Substitutions in a minibinder against a DUF1877 family protein

The target was a DUF1877 family protein from Micromonosporaceae.

Target sequence: MGVLYDYFVAASDDEAASMIEDGPDGELLVLELKGLDPLRLVDVESLLTGVSLNAICERAPFLRVIAALNNDHQLVLSLNDKLRDALARATAEELTAVAAPWAETTGCVQQEDIDALKDLLREFAMLAREARADRAHLYCWVCV

Starting binder sequence: SYEEKLEALRNAFKALIRDGASPRQAAKLVKASLEVLYKRVEDEDLKEAIEEFMDYLQEVIENN

Predicted complex (target, then binder):
Amino acid sequence: MGVLYDYFVAASDDEAASMIEDGPDGELLVLELKGLDPLRLVDVESLLTGVSLNAICERAPFLRVIAALNNDHQLVLSLNDKLRDALARATAEELTAVAAPWAETTGCVQQEDIDALKDLLREFAMLAREARADRAHLYCWVCV
Amino acid sequence: SYEEKLEALRNAFKALIRDGASPRQAAKLVKASLEVLYKRVEDEDLKEAIEEFMDYLQEVIENN
């Protein structure tokens, strides 16, 4: 089994970090995604905003590790609010349009991968809209 | 492009460390993303470049 990536909304770094041991659960909005790591979301932000990949990586903050446990087998990452905002503002048409280019950034362009990515983008957008409405942030719990 | 993504991942490694990740944490995160890319890239020269970067990151993990 590969690395697990659970995306969730939290009001603060402290609340997000509190998930380090067991991951997000309960009444928090959780998007559980195996193998879809936050570095692939840089491509989504780039496609939605037109900002280059290099510029996103050079922006401070980029991705911050805010908690770690068990020799870095579990991490909590803080995602940049600009990614949240790009996803939250995106229309359904925009989300649909970026799926194929996003699939290409990973070297795979099979139709079923593209259709799955469309669904994932809609789920990310829902999560981002929730975070923005609550003045909260996106985080990722990583479990190796 | 695939080459652009590889360069972005090299930059992401540096950026993670700049923003407070340990070298080991940054290497683990970037290596996991490279493994996904490696499975999907078909170009042999690019696969070789990815392997070299993964080997470097593995050395960082083992030495930190």

None of these binders was made or tested; all structures and outcomes were computed.

The first trial changed Ala12 to Gln in the binder's first helix and Lys28 to Glu in its second, and predicted affinity fell sharply. Position 12 left target Phe62 for Leu39, and binder Ala15 and Leu16 also lost Phe62. Glu28 gave up the lysine's contacts with target Asn71 and Asp72. Crowding at Phe62 or repulsion from Asp72 could have been responsible. The starting sequence remained the working design.

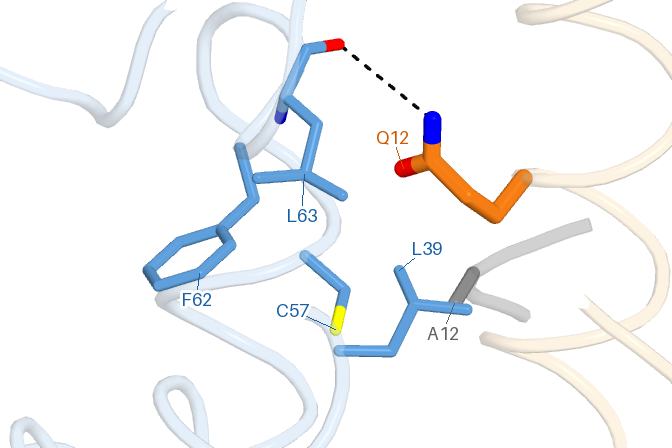
Ala12 to Gln near target Leu39, Cys57, Phe62 and Leu63, with the old side chain gray, the new one orange and target residues blue. Here and below, any dashes link polar atoms that lie close in one sampled model; the discussion ignores those that don't recur across predictions.

Following Tyr2 to Asp, the target was predicted to be bound about as well as before. Near the binder's N-terminus, the tyrosine had only grazed target Glu104, and the aspartate found no lasting partner. There seemed little to lose here, and Tyr2 stayed.

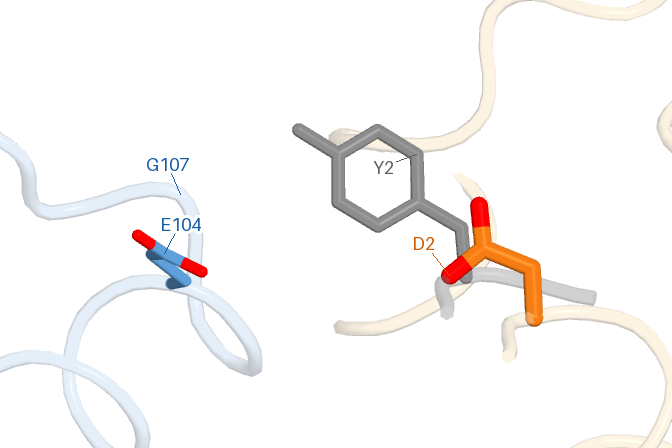
Tyr2 to Asp near target Glu104 and Gly107.

The modelled outcome of Lys28 to Met was a gain in binding. The lysine had rested against target Asp72 and hydrogen-bonded to the Asn71 backbone, whereas methionine lay against Leu75 on a target strand. A flexible, nonpolar side chain probably suited that hydrophobic neighbor better. Met28 entered the working design.

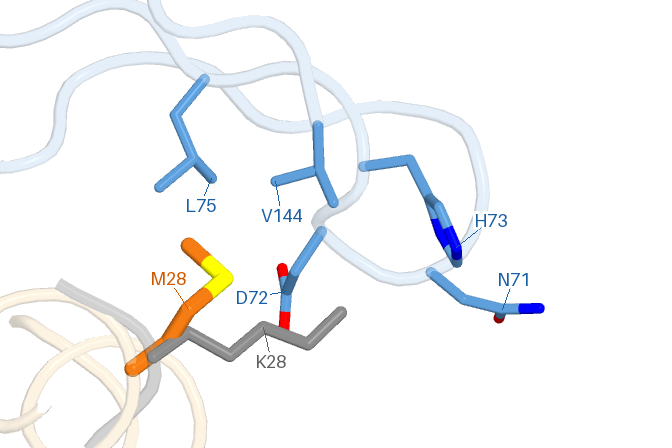
Lys28 to Met near target Asn71, Asp72, Leu75 and Val144.

With Ala8 to Tyr in the first helix and Ser33 to Trp in the second, the binder was expected to bind more weakly than the working design. Tyr8 reached beyond target Leu53 to Val42, Cys57, Phe62 and the Leu39 backbone. Trp33 traded a hydrogen bond to target Asp37 and packing with Leu39 for Arg40 and Thr105. The added contacts did not explain the loss, although one or both rings may have been too bulky. Neither was kept.

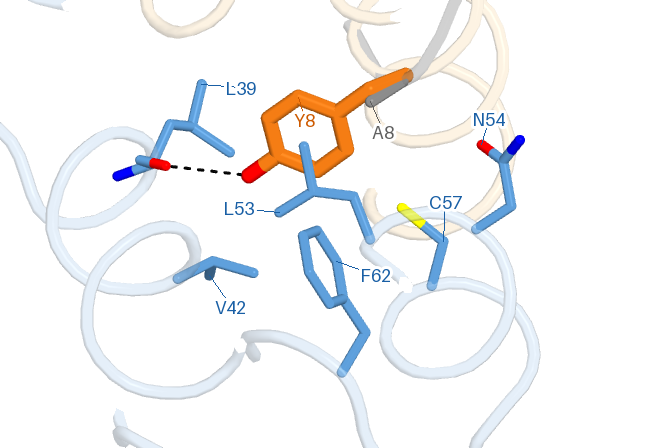
Ala8 to Tyr near target Leu39, Val42, Leu53, Cys57 and Phe62.

Glu4 to Ile was predicted to leave the binder just about as able to bind. The glutamate had brushed target Ser52 and Leu53, and isoleucine merely brushed Leu53, apparently too far out to bury much surface. Glu4 was retained.

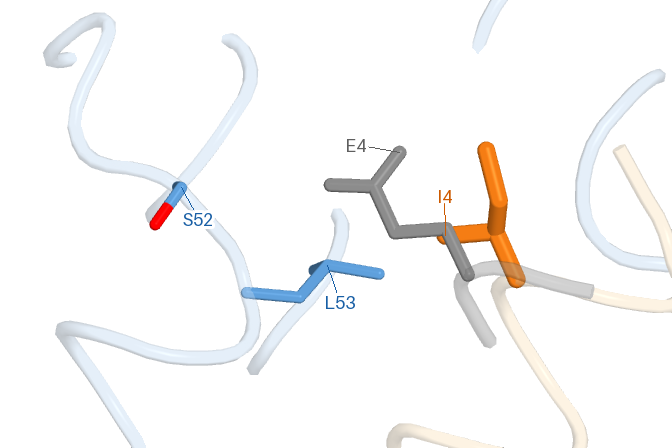
Glu4 to Ile near target Ser52 and Leu53.

Predicted affinity for the Lys5 to Arg variant stayed about the same. Arginine preserved this first-helix position's salt bridge with target Asp43 but brought its positive charge close to target Arg40. The substitution was not adopted.

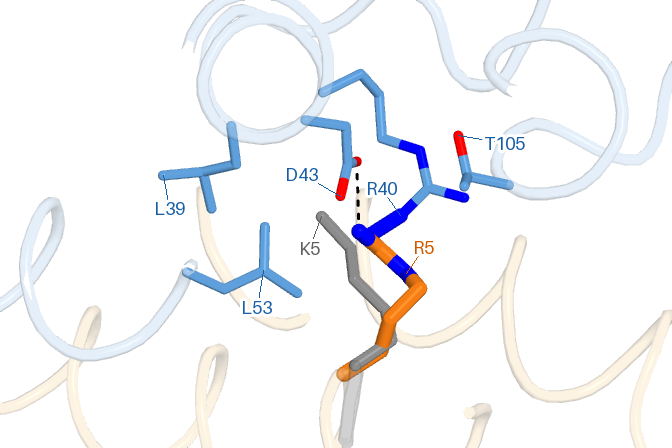
Lys5 to Arg near target Leu39, Arg40 and Asp43.

After Ala8 to Arg, modelled binding was much as in the working design. Arginine kept the alanine's contact with target Leu53 and added a salt bridge to Asp43, though close to the like-charged Arg40. The binder shifted, and its Ala15 lost target Phe62. Gains and losses may have cancelled, and Ala8 stayed.

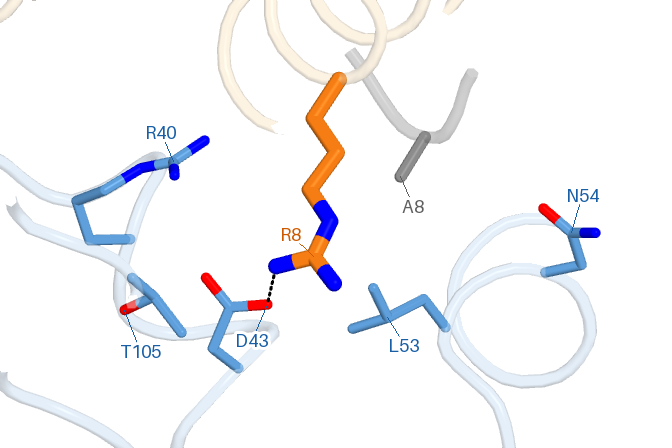
Ala8 to Arg near target Arg40, Asp43 and Leu53.

The computed outcome of Lys5 to Glu was no real change in binding. The salt bridge switched from target Asp43 to target Arg40, leaving the new negative charge near Asp43. With opposite charges side by side on the target, Lys, Arg and Glu could each find a partner, which may explain their similar results. Lys5 was kept.

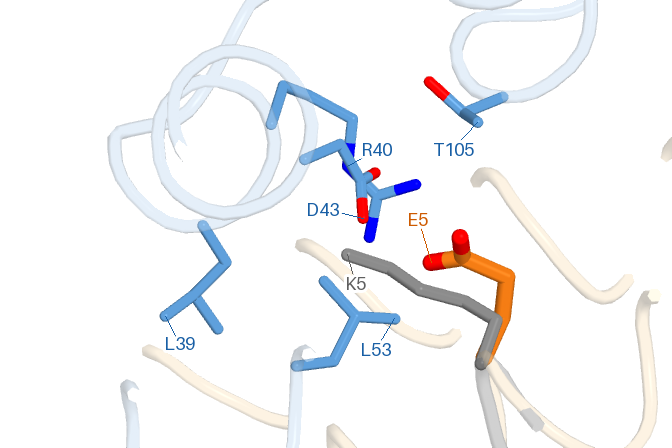
Lys5 to Glu near target Arg40, Asp43 and Thr105.

The Asn11 to Leu variant was expected to bind more tightly than the working design. In the middle of the first helix, a hydrogen bond to target Asn54 gave way to packing against Asn54 and Glu58. Covering the side of this target helix was probably worth more than a hydrogen bond that water could replace. Leu11 was carried forward.

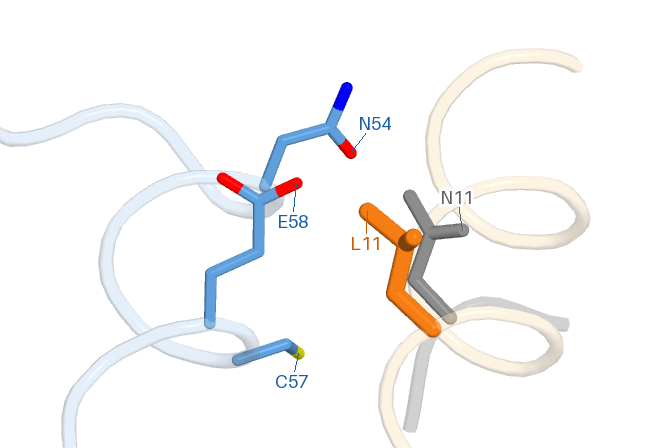
Asn11 to Leu near target Asn54, Cys57 and Glu58.

Ala15 to Phe left the binder less able to bind, according to the prediction. Alanine had sat against target Phe62, but the ring lay on Cys57 and Glu58 instead. Binder Ala12 lost Phe62 too, Leu11 lost target Glu58, and Arg18 lost its hydrogen bond to the target's Arg59 backbone. The ring seemed too large for this close fit and was dropped.

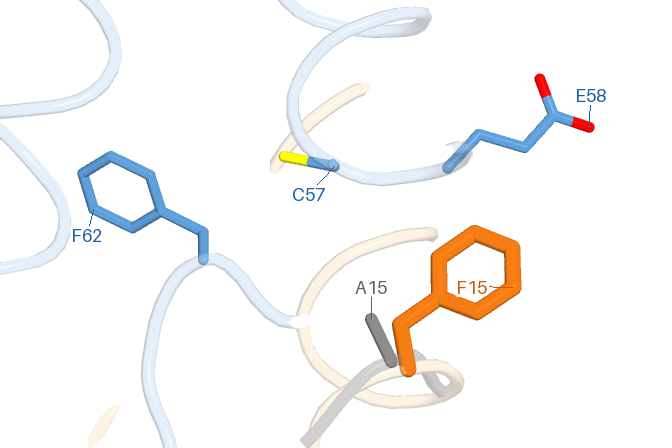
Ala15 to Phe near target Cys57, Glu58 and Phe62.

For Leu16 to Phe in the first helix with Gln25 to Lys in the second, predicted affinity went down steeply. Phe16 added target Leu39, Phe62 and Leu77 to the existing Leu63 contact, and Lys25 turned a hydrogen bond with target Asp72 into a salt bridge. However, binder Asp19 lost its packing with target Pro61 and Arg64, and binder Ala21 lost Val65. The pair may have pried this region apart, and neither substitution was kept.

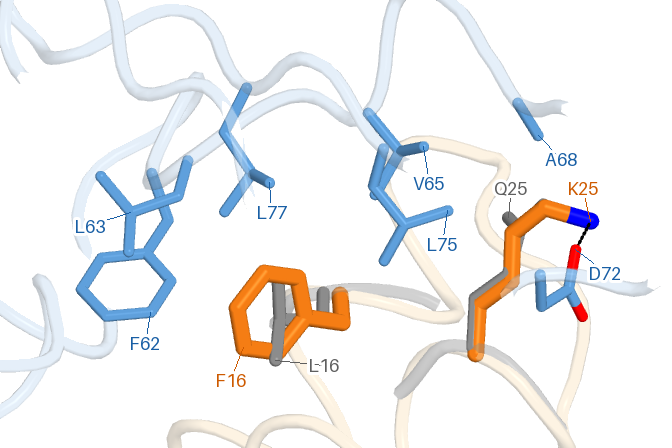
Leu16 to Phe and Gln25 to Lys near target Phe62, Leu63, Val65, Asp72, Leu75 and Leu77.

Following Tyr2 to Phe, the target was expected to be bound about equally well. The tyrosine had by then gained a hydrogen bond to the backbone of target Glu104, which phenylalanine exchanged for packing with Thr105. As with aspartate, the position seemed to matter little, and Tyr2 remained.

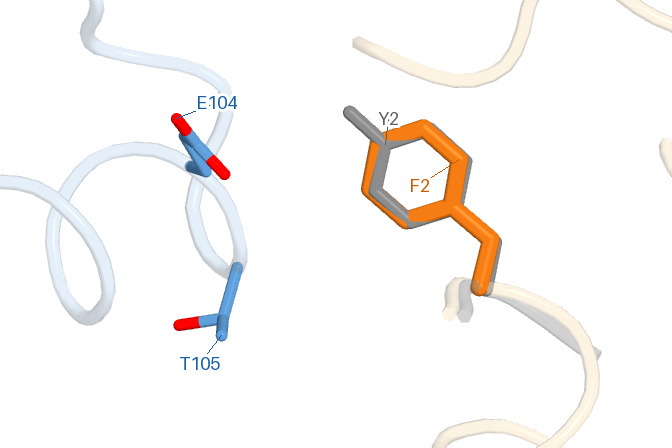
Tyr2 to Phe near target Glu104 and Thr105.

The predicted outcome of Leu16 to Ile with Arg40 to Ala was a gain in binding. Ile16 touched target Phe62 as well as Leu63. In the binder's second helix, Ala40 lay against target Thr106 where the arginine had met Gly107. A closer hydrophobic fit, the removal of a long charged side chain, or both could have helped. Both joined the working design.

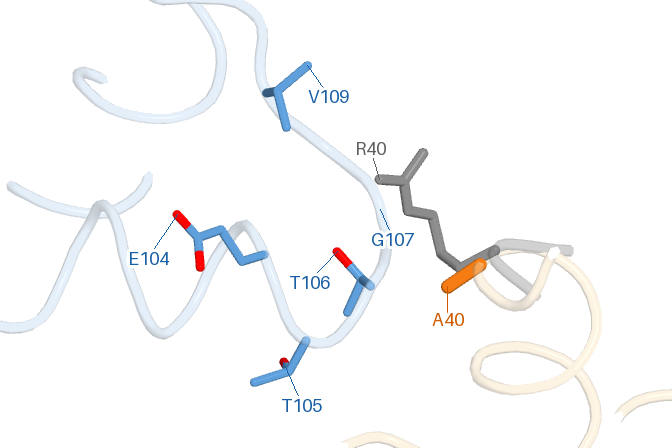
Binder Arg40 to Ala near target Thr105, Thr106 and Gly107.

With Leu9 to Val in the first helix and Ala21 to Ile in the following loop, the binder was expected to bind far more weakly. The shorter valine no longer reached target Leu39. Ile21 spread from target Val65 onto Leu63 and Arg64, while binder Asp19 lost its hydrogen bond to the Leu63 backbone. Either a gap at position 9 or crowding at 21 was plausible, and both substitutions were discarded.

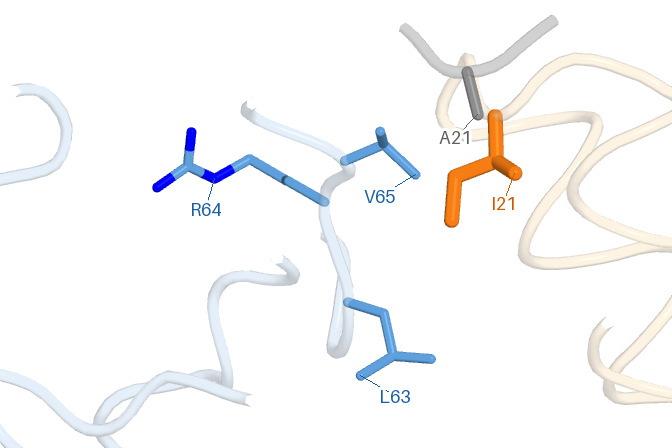
Ala21 to Ile near target Leu63, Arg64 and Val65.

Arg24 to Ala was predicted to leave the binder about as able to bind. This removed a salt bridge to target Asp72 and a hydrogen bond to the Asn71 backbone, while binder Ala12 gained contact with target Leu39. The polar links from the start of the second helix apparently contributed little overall. Arg24 stayed.

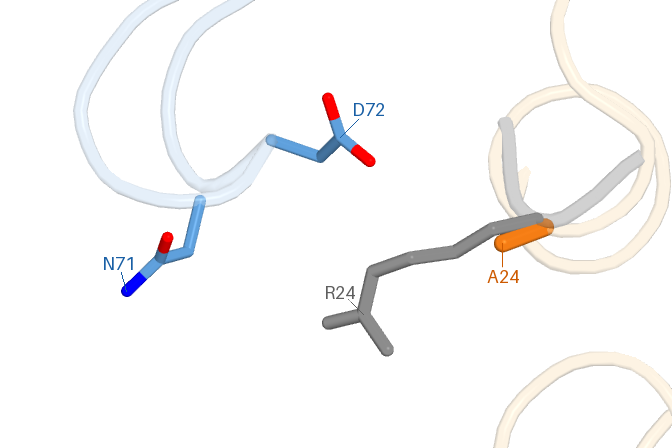
Arg24 to Ala near target Asn71 and Asp72.

Predicted affinity for the variant combining Ala32 to Arg and Ala49 to Gly dropped greatly, and the binder adopted a different pose. In the second helix, Ala32 had skimmed target Tyr5 and Asp37, whereas Arg32 ended up by Arg40 and Leu53, salt-bridged to Asp43. Position 49, in the third helix, had no stable target contact in either form. Arginine may not have fitted the original pose, or glycine may have loosened the fold. Neither was adopted.

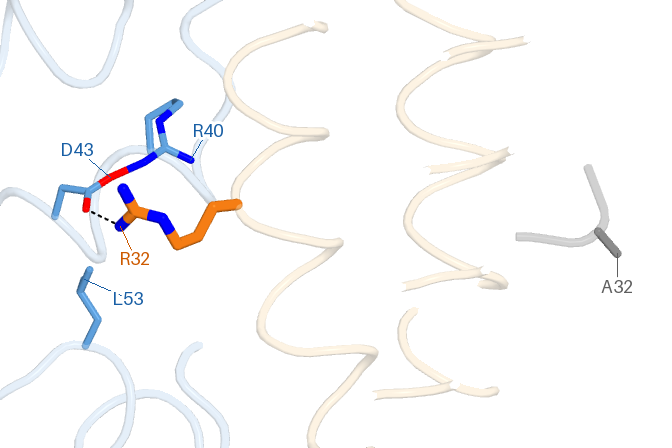
Ala32 to Arg near target Arg40, Asp43 and Leu53, with the old binder laid onto the new pose.

After Ser33 to Ala, modelled binding was essentially unchanged. Alanine kept the contact with target Leu39 and lost the hydrogen bond to Asp37, which therefore seemed dispensable. Ser33 was left in place.

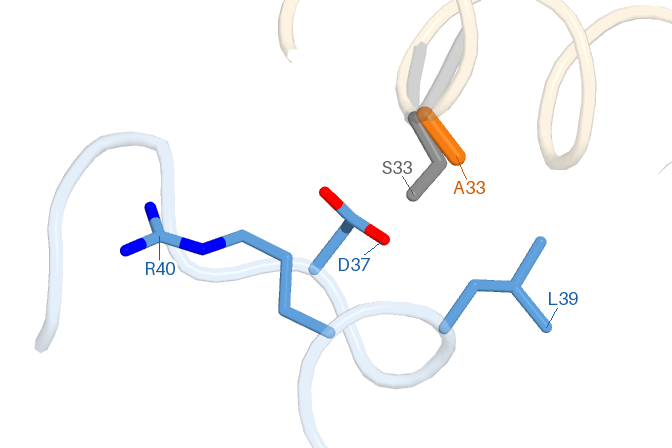
Ser33 to Ala near target Asp37, Leu39 and Arg40.

The computed outcome of Val30 to Phe was a large loss of binding. Both side chains touched target Leu39 from the second helix, but with the ring present, binder Lys5, Ile16 and Asp19 lost packing with target Leu53, Phe62 and Leu63, respectively. The extra bulk probably displaced the first helix, and Val30 was retained.

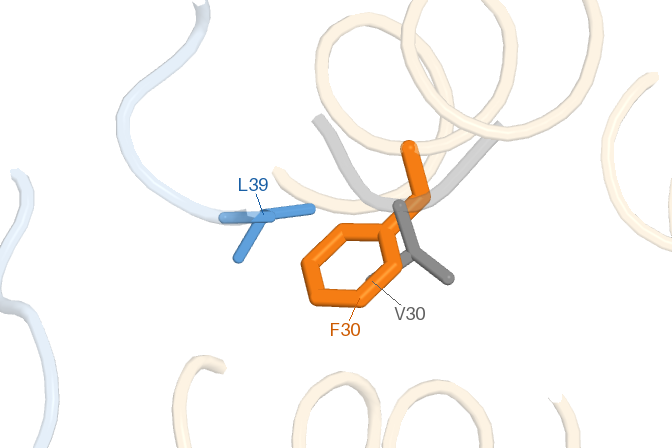
Val30 to Phe near target Leu39.

The best design carried Asn11 to Leu, Leu16 to Ile, Lys28 to Met and Arg40 to Ala. It was predicted to bind far better than the starting binder, with a confidently modelled interface.

Final binder sequence: SYEEKLEALRLAFKAIIRDGASPRQAAMLVKASLEVLYKAVEDEDLKEAIEEFMDYLQEVIENN

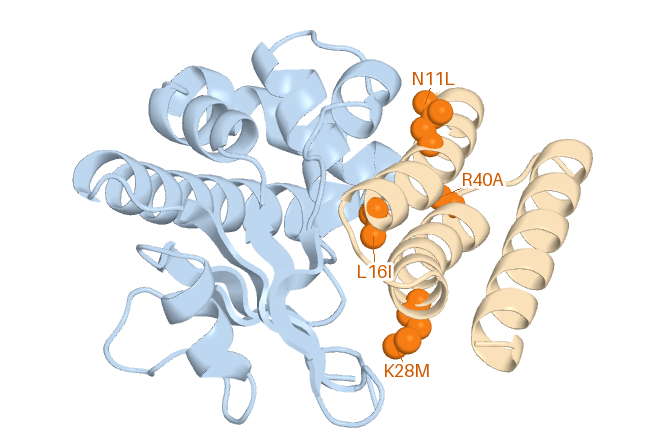
The final complex, with the target pale blue, the binder pale orange and the side chains that differ from the start as orange spheres.

Overall, the predictions favored a close, mostly aliphatic fit. Binder Leu9 and Val30 met target Leu39, the small Ala12 and Ala15 joined Ile16 around target Phe62, and Leu29 covered target Leu75 and Leu77. Binder Arg18 and Asp19 hydrogen-bonded to the target backbone between Glu58 and Leu63, and Gln25 to target Asp72. Around this core, the predictions preferred nonpolar side chains at binder positions 11 and 28, and Ala40 in combination with Ile16. Positions 2, 4, 5 and 24 were tolerant, and new salt bridges brought no predicted gain. The main thing to avoid was bulk in the core: Phe at 15 or 30 weakened predicted binding on its own, and larger residues at 12, 16, 21, 32 and 33 were suspect, though tried only in pairs.